# A nanobody against a nuclear transport factor 2 family protein

The target was a nuclear transport factor 2 family protein from the Sinorhizobium/Ensifer group.

Target sequence: MVAVVEQFFAAINDRRIHDVLKAFLCGAVVNDQLTEYEGYDAIAAWLRRDLFDQHASIVAVQHTVRATGVVSMVEMTGDFAGLGLPEPLVLSWYFSIANGSIDQLVILRTAL

Starting nanobody, numbered sequentially along the chain: EVQLVESGGGLVQAGGSLRLSCVASGITVSDNVMAWYRQPPGNERDWVATIFEDITPYADSVKGRFTVSRDNAKNTLYLQMNSLEPEDTATYYCWDFRSRIWGQGTLVTVSS

Modelled complex:
Amino acid sequence: MVAVVEQFFAAINDRRIHDVLKAFLCGAVVNDQLTEYEGYDAIAAWLRRDLFDQHASIVAVQHTVRATGVVSMVEMTGDFAGLGLPEPLVLSWYFSIANGSIDQLVILRTAL
Amino acid sequence: EVQLVESGGGLVQAGGSLRLSCVASGITVSDNVMAWYRQPPGNERDWVATIFEDITPYADSVKGRFTVSRDNAKNTLYLQMNSLEPEDTATYYCWDFRSRIWGQGTLVTVSS
Repeated sequence: MVAVVEQFFAAINDRRIHDVLKAFLCGAVVNDQLTEYEGYDAIAAWLRRDLFDQHASIVAVQHTVRATGVVSMVEMTGDFAGLGLPEPLVLSWYFSIANGSIDQLVILRTAL
Repeated sequence: EVQLVESGGGLVQAGGSLRLSCVASGITVSDNVMAWYRQPPGNERDWVATIFEDITPYADSVKGRFTVSRDNAKNTLYLQMNSLEPEDTATYYCWDFRSRIWGQGTLVTVSS
């Protein structure tokens, strides 16, 4: 499970959007601060607008593995100072993983 | 059909305790990322706590006073609230990130 998450973060950092989308199951949901993005088109729009256009760079500080997924503590840098957010932005990424693919991703602005 | 039913709210004096319950049907509480949110009068919903397996992060304002837990046999999520303060006055909502269902909420009023 950690390898899936590490490859996912590497693909985001390299702007490899096709590889990022392939990590998700069809019909997967990303919840970013209570905003939901369901399916490939919505997730792609979220990646472009909120990560790539903000020049986001993600460093996973810690992974906590459980039976149904991984929780990653992440430090994110990018163009967030203009949005009133701290830099680095510390986030918890909750990955629900089924058969090597992400079926749900929940992102909260709290450290573990 | 997925339903979440919150209960246990009420009027309590500052320093008191309440335990909120969220009974789920149509989902299995133990398999999901779930959360408690609260909406103070005239304000937006604020995150309170999340539960994913044994991982239970809390908002700073409630850390040390509130405990989230679950009873898998009863398919129920709990929020134990201790040392209640007037600023804890809000409608408390249970949330399931997978089904994207809110409960109807349960009102907690903390008097000084």

All structures and effects on binding described here are computational judgments from a structure prediction model, not measurements.

## CDR3 and its surroundings

The first variant carried R98Y in CDR3. The binder's Arg98 had formed a salt bridge with the target's Asp103 and packed against its Gln104. The substitution was expected to reduce affinity, and the starting design remained the incumbent. The model could not place the variant with confidence. Tyrosine has no positive charge to offer an aspartate, so loss of the ion pair was a plausible cause.

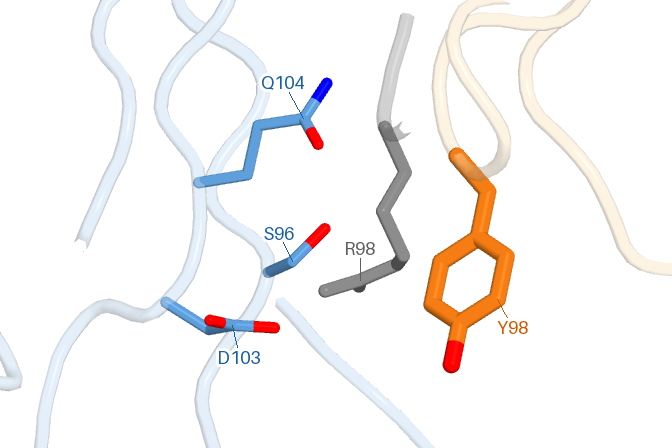
R98Y near target Ser96, Asp103 and Gln104, with the old side chain in gray, the new one in orange and target residues in blue. Throughout, dashed lines are the polar contacts of just the one model drawn; the description keeps to bonds found in a majority of the models.

The next variant combined T28D in CDR1 with W95L at the base of CDR3. The binder's Thr28 had no steady contact with the target, while its Trp95 packed on target Leu34. This pair was predicted to bind much more tightly and became the incumbent. Asp28 made no steady contact either, and Leu95 only grazed the target's Leu34. A smaller side chain may have relieved crowding around that leucine, but the contacts did not explain the gain, and neither substitution was tested alone.

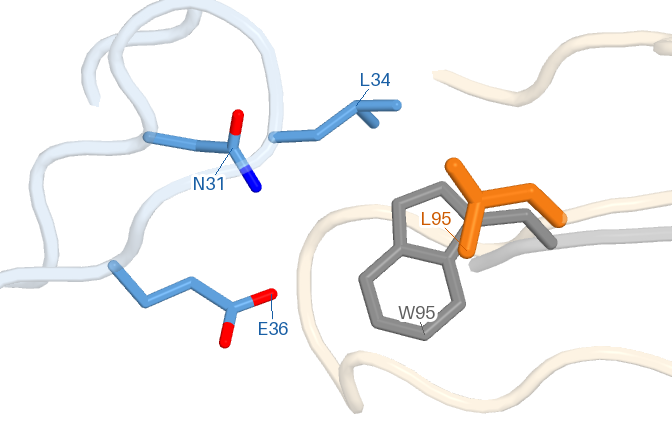
W95L with target Asn31, Leu34 and Glu36.

## CDR1, CDR2 and CDR3 along the target's strands

V33I added one carbon to a CDR1 valine that rested on the target's Tyr94. The variant scored level with the incumbent and was not kept. Ile33 reached both Tyr94 and Val106 of the target. Elsewhere, the backbone hydrogen bond from binder Phe97 to target Gln104 disappeared, as did the salt bridge from binder Arg100 to target Glu38. The extra packing and these losses may have offset each other.

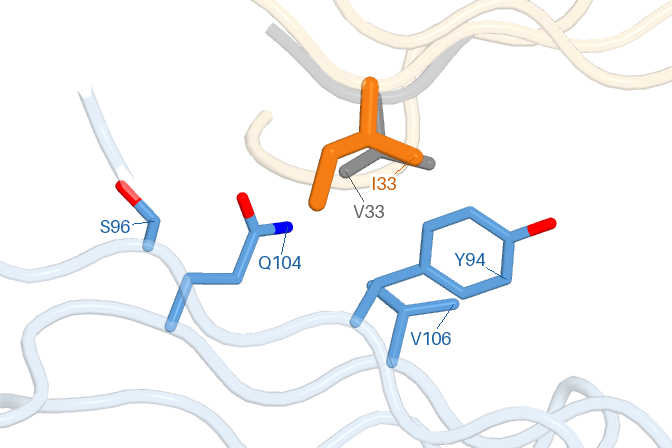
V33I with target Tyr94, Ser96, Gln104 and Val106.

D31G in CDR1 was then paired with E53R in CDR2. The binder's Asp31 had just brushed target Thr68. Its Glu53 had packed on target Arg66 and Ala67, hydrogen bonding to the backbone of Ala67 and Thr68 and to the Thr68 side chain. By the model, the variant was far less likely to bind, and it was dropped. Gly31 had no steady contact, but Arg53 kept the hydrogen bonds and the packing on Arg66, and binder Pro57 gained a contact with target Leu112. Repulsion between the two arginines was one possible cause, and a glycine-loosened CDR1 was another.

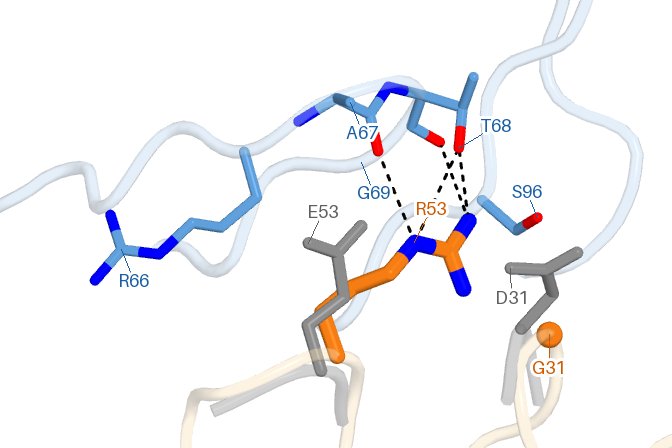
E53R and D31G with target Arg66, Ala67, Thr68, Gly69 and Ser96.

F97I replaced an aromatic residue in CDR3. The binder's Phe97 had packed against target Asn31, Leu34, Val106 and Leu108, with its backbone hydrogen bonded to Gln104. The variant scored far below the incumbent and was discarded. No reliable binding geometry emerged. Isoleucine is hydrophobic too, but its smaller, branched side chain probably fitted this site less well than a flat ring.

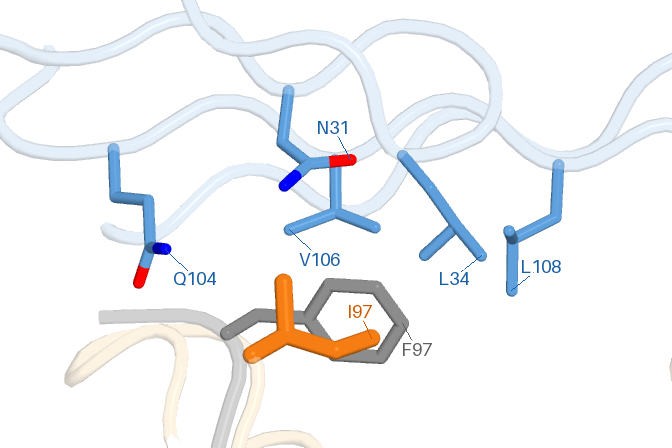
F97I with target Asn31, Leu34, Gln104, Val106 and Leu108.

E53D shortened the CDR2 glutamate that lay against target Arg66 and Ala67 and hydrogen bonded to Ala67 and Thr68. Weaker binding was predicted, so the incumbent stood. Asp53 kept only the packing on Arg66, although binder Arg98 gained a hydrogen bond to the backbone of target Asp103. A carboxylate is costly to strip of water, and this one may have paid that cost without reaching any hydrogen-bonding partner.

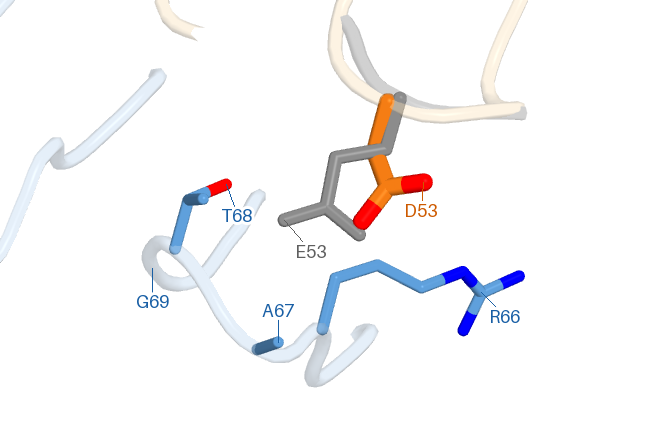
E53D with target Arg66, Ala67, Thr68 and Gly69.

F97W put a larger ring in place of the phenylalanine that sat among target Asn31, Leu34, Val106 and Leu108. It was greatly inferior by the score and was set aside. The model was again unsure where the nanobody would sit. Taken with the isoleucine result, this suggested a site selective for size and shape, where neither hydrophobicity nor aromaticity was enough.

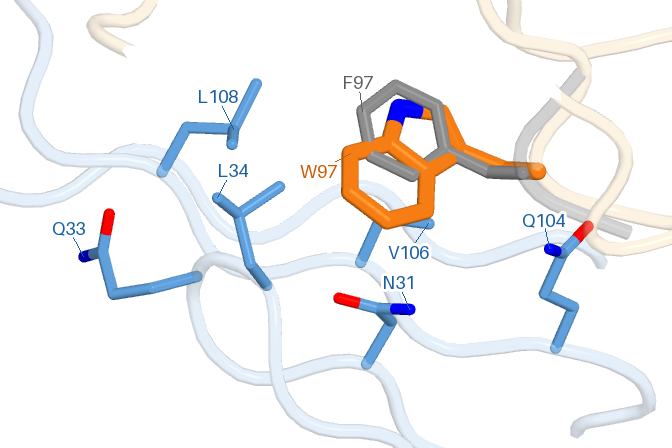
F97W with target Asn31, Gln33, Leu34, Gln104, Val106 and Leu108.

V33A trimmed the CDR1 valine that packed on target Tyr94 to a single methyl group. A large reduction in affinity was expected, and the valine stayed. The prediction gave no dependable arrangement of the two chains. Since isoleucine had been tolerated, the position seemed to need enough nonpolar bulk to reach the tyrosine.

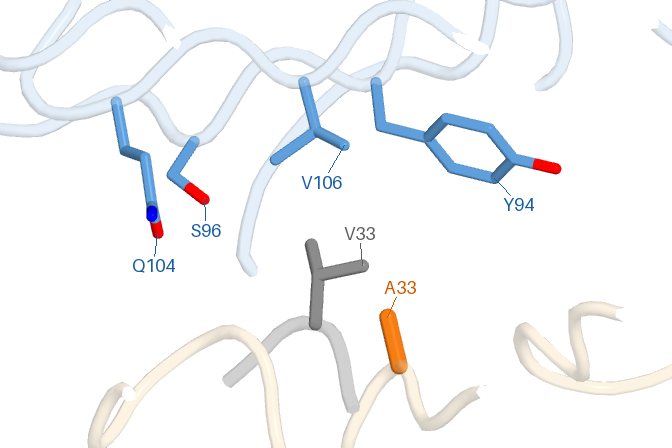
V33A with target Tyr94, Ser96, Gln104 and Val106.

## CDR2 and CDR1 around target Arg66, Tyr94 and Thr110

E53V introduced a small hydrophobic residue where the binder's glutamate had packed on target Arg66 and Ala67 and hydrogen bonded to Ala67 and Thr68. The variant scored above the incumbent and replaced it. Val53 packed on Arg66 and made none of those hydrogen bonds. Aspartate had been left with the same contact and had scored lower, so the bonds alone could not account for the results at this position. Valine could probably rest on the aliphatic part of the arginine without the cost of shielding a charge from water.

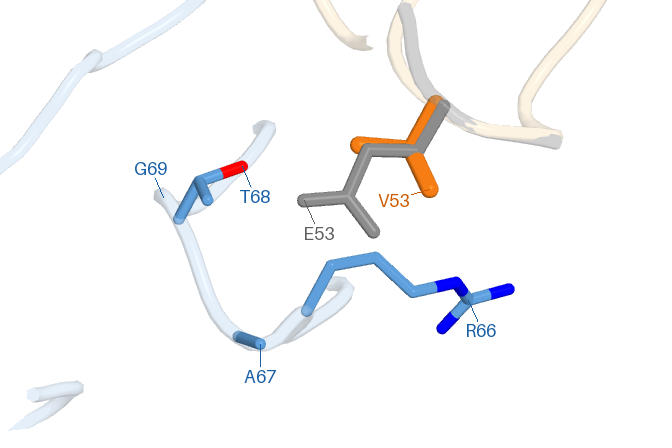
E53V with target Arg66, Ala67, Thr68 and Gly69.

P57D changed a CDR2 proline that touched the target's last residue, Leu112. This substitution was expected to enhance affinity, and it was carried into a new incumbent. Asp57 hydrogen bonded to target Thr110 instead, and binder Phe52 gained packing on target Phe95. The benefit may have come from the new polar contact, from a backbone freed of the proline ring, or from both.

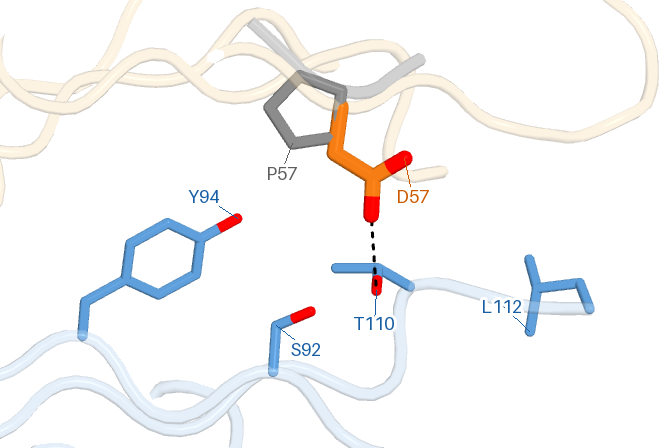
P57D with target Ser92, Tyr94, Thr110 and Leu112.

The next variant joined the reversion V53E to I55L, both in CDR2. The binder's Val53 had packed on target Arg66, and its Ile55 on target Thr64, Arg66 and Val71. Predicted affinity was essentially unchanged, and the incumbent was retained. Glu53 recovered its hydrogen bonds to target Ala67 and Thr68, Leu55 kept the same partners as isoleucine, and binder Phe52 lost its contact with target Phe95. Restoring the hydrogen bonds thus brought no net gain, although the two substitutions could have masked each other's effects.

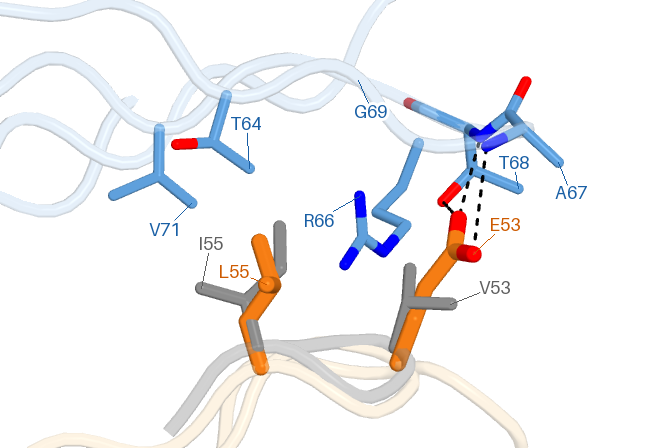
V53E and I55L with target Thr64, Arg66, Ala67, Thr68, Gly69 and Val71.

V33I was tried again, now in a background where the binder's Val33 touched both Tyr94 and Val106 of the target. By the model, the variant was about as likely to bind as the incumbent, and it was not adopted. Ile33 kept both contacts, while new hydrogen bonds joined binder Asp57 to target Ser92 and binder Arg98 to target Ser96. The site apparently accepted either branched side chain, and the added bonds made no evident difference.

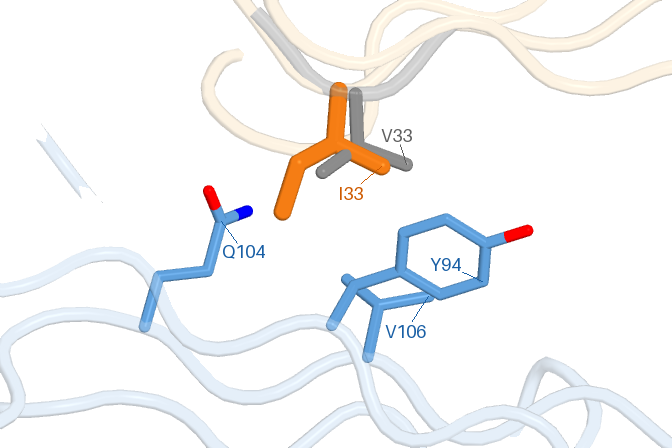
V33I with target Tyr94, Gln104 and Val106.

D54R reversed the charge of the CDR2 aspartate that formed a salt bridge with target Arg66. The variant was predicted to bind much more weakly and was rejected. Arg54 made no lasting contact with the target. Binder Trp47 gained packing on target Leu108, and binder Asp57 gained packing on target Thr110 and a hydrogen bond to Ser92, but these did not compensate. The likely cause was that an attractive ion pair had given way to two like charges.

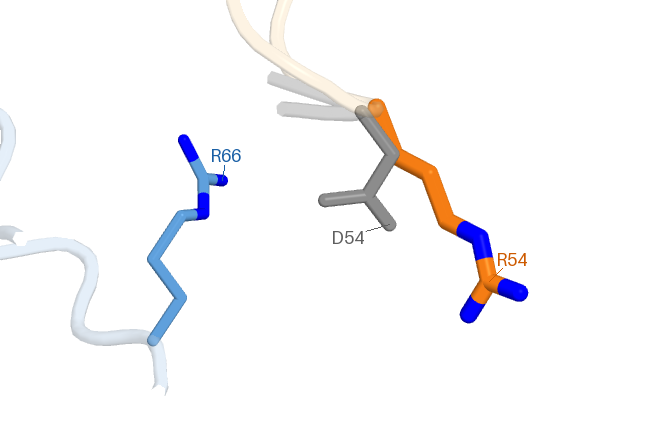
D54R with target Arg66.

## CDR3 and the neighboring loops

F97S and R100K were made together in CDR3. The binder's Phe97 had occupied the site formed by target Asn31, Leu34, Val106 and Leu108, and its Arg100 had formed salt bridges with target Glu36 and Glu38. The pair scored far below the incumbent and went no further. Ser97 made only a backbone hydrogen bond to target Asn31, and Lys100 lay on target Leu34 without either salt bridge. Binder Arg98 switched from target Asp103 to Glu36, while binder Tyr37 and Thr50 lost their packing on target Leu34 and Leu108, respectively. Removing the ring probably let CDR3 rearrange, but the lysine's share of the effect could not be separated.

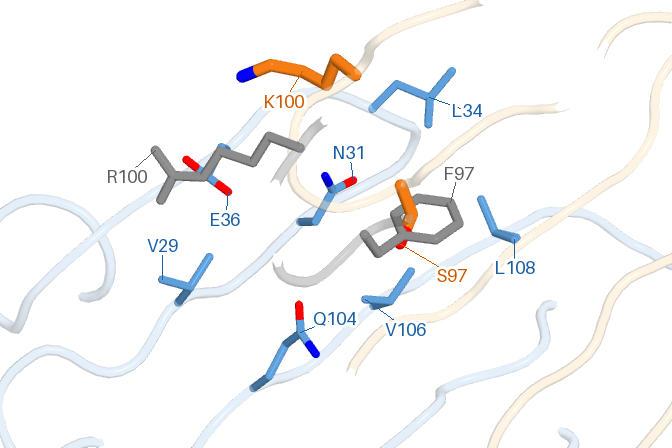
F97S and R100K with target Val29, Asn31, Leu34, Glu36, Gln104, Val106 and Leu108.

Y58L in CDR2 was then combined with F97I. The binder's Tyr58 had only skimmed target Thr110, whereas its Phe97 packed on target Asn31, Leu34, Val106 and Leu108. Affinity was expected to fall sharply, and the incumbent held. Leu58 had no steady contact. Ile97 touched the same side chains as phenylalanine, but its backbone hydrogen bond moved from target Gln104 to Asn31. Binder Arg98 again traded target Asp103 for Glu36, and binder Tyr37 and Thr50 again lost their leucine contacts. Binder Asp57 gained a hydrogen bond to target Tyr94, and binder Leu95 packed on target Leu34. Because F97I had also scored poorly alone, it was the likelier cause: touching the same residues need not mean holding the loop in the same place.

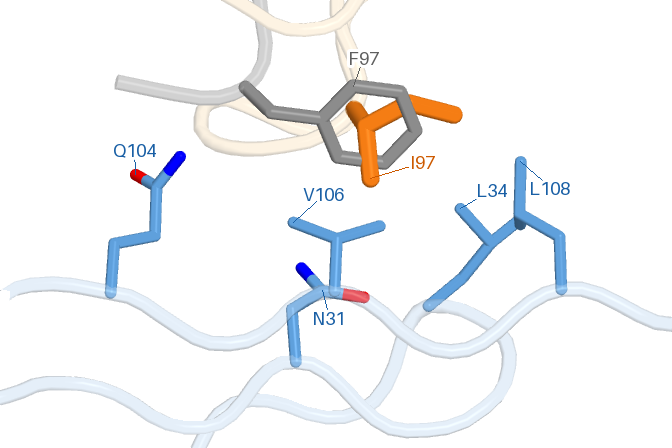
F97I with target Asn31, Leu34, Gln104, Val106 and Leu108.

Another variant carried V33G in CDR1 and D54H in CDR2. The binder's Val33 had packed on target Tyr94 and Val106, and its Asp54 had paired with target Arg66. It was far inferior by the score, and neither substitution was kept. Gly33 had no steady contact, His54 barely reached target Thr68, and the nanobody shifted on the target. Binder Phe52 left target Gly69 and met Ser96 and Gln104, binder Thr50 exchanged packing on target Leu108 for a hydrogen bond to Tyr94, and binder Tyr37 came away from target Leu34. Either substitution could have contributed, since each removed a contact that earlier variants had suggested was important.

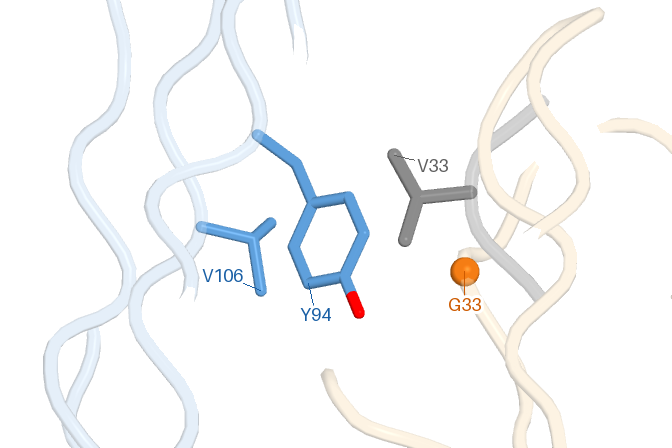
V33G with target Tyr94 and Val106.

D54R was next paired with F97H, altering both the binder's salt bridge to target Arg66 and the ring that packed on target Asn31, Leu34, Val106 and Leu108. The model rated this variant much less likely to bind, and it was discarded. No trustworthy complex was predicted. Histidine is smaller and more polar than phenylalanine and may have suited the site poorly, but D54R had already caused a large drop alone, so the histidine's own effect remained unknown.

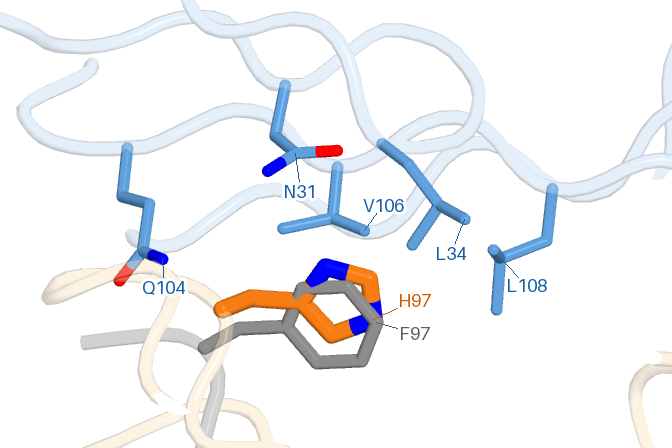
F97H with target Asn31, Leu34, Gln104, Val106 and Leu108.

D57E lengthened the CDR2 aspartate that hydrogen bonded to target Thr110. The variant scored on a par with the incumbent, which was kept. Glu57 hydrogen bonded to target Ser92 and Tyr94 instead. With several hydroxyl groups nearby, an acid of either length could apparently find a partner.

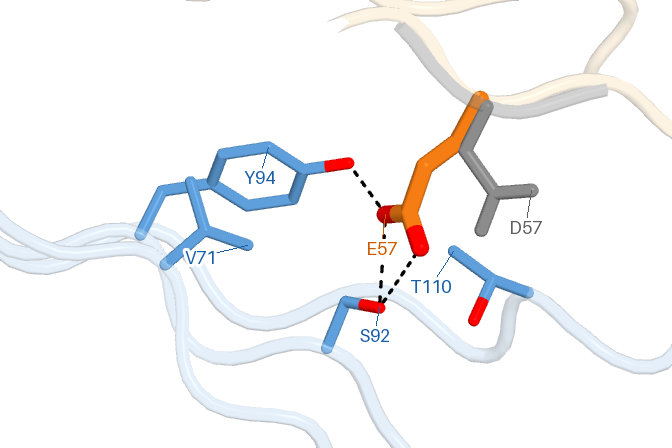
D57E with target Val71, Ser92, Tyr94 and Thr110.

## The interface as a whole

The best design overall carried T28D, W95L, E53V and P57D. It was predicted to bind much more tightly than the starting nanobody, and its interface was modelled with confidence.

Final sequence: EVQLVESGGGLVQAGGSLRLSCVASGIDVSDNVMAWYRQPPGNERDWVATIFVDITDYADSVKGRFTVSRDNAKNTLYLQMNSLEPEDTATYYCLDFRSRIWGQGTLVTVSS

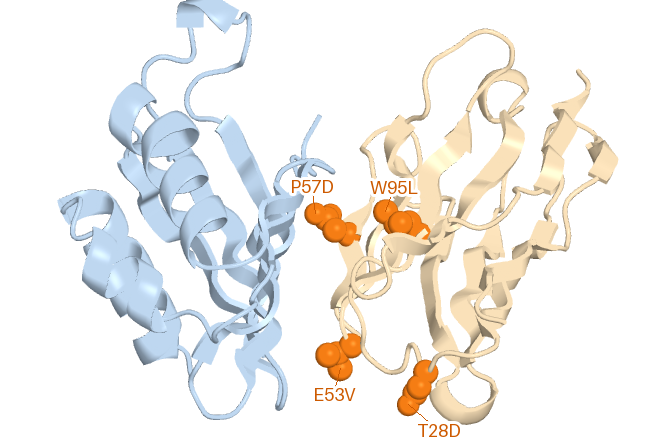
The whole final complex, with the target in pale blue, the binder in pale orange and the side chains that differ from the start as orange spheres.

The predictions favored a well-fitted hydrophobic center. Binder position 97 called for phenylalanine against target Asn31, Leu34, Val106 and Leu108, and position 33 for valine or isoleucine against target Tyr94 and Val106. Binder Tyr37, Trp47, Thr50, Phe52 and Trp102 supplied further packing, though they were never varied.

Around that center, the model favored complementary charges: binder Asp54 opposite target Arg66, and binder Arg98 opposite target Asp103. Binder Arg100 paired with target Glu36 and Glu38, but its importance was not tested alone. In CDR2, valine at 53 and an aliphatic residue at 55 suited the surface around target Arg66, while either acid at 57 suited the nearby hydroxyl groups. Leu95 and Asp28 were favored as a pair.

The predictions argued against replacing the binder's Phe97, shrinking its Val33, removing the charge at 98, placing aspartate at 53, or facing target Arg66 with another arginine. Extra hydrogen bonds were not reliably rewarded, and they did not rescue variants that had lost the central packing or the salt bridge to Arg66.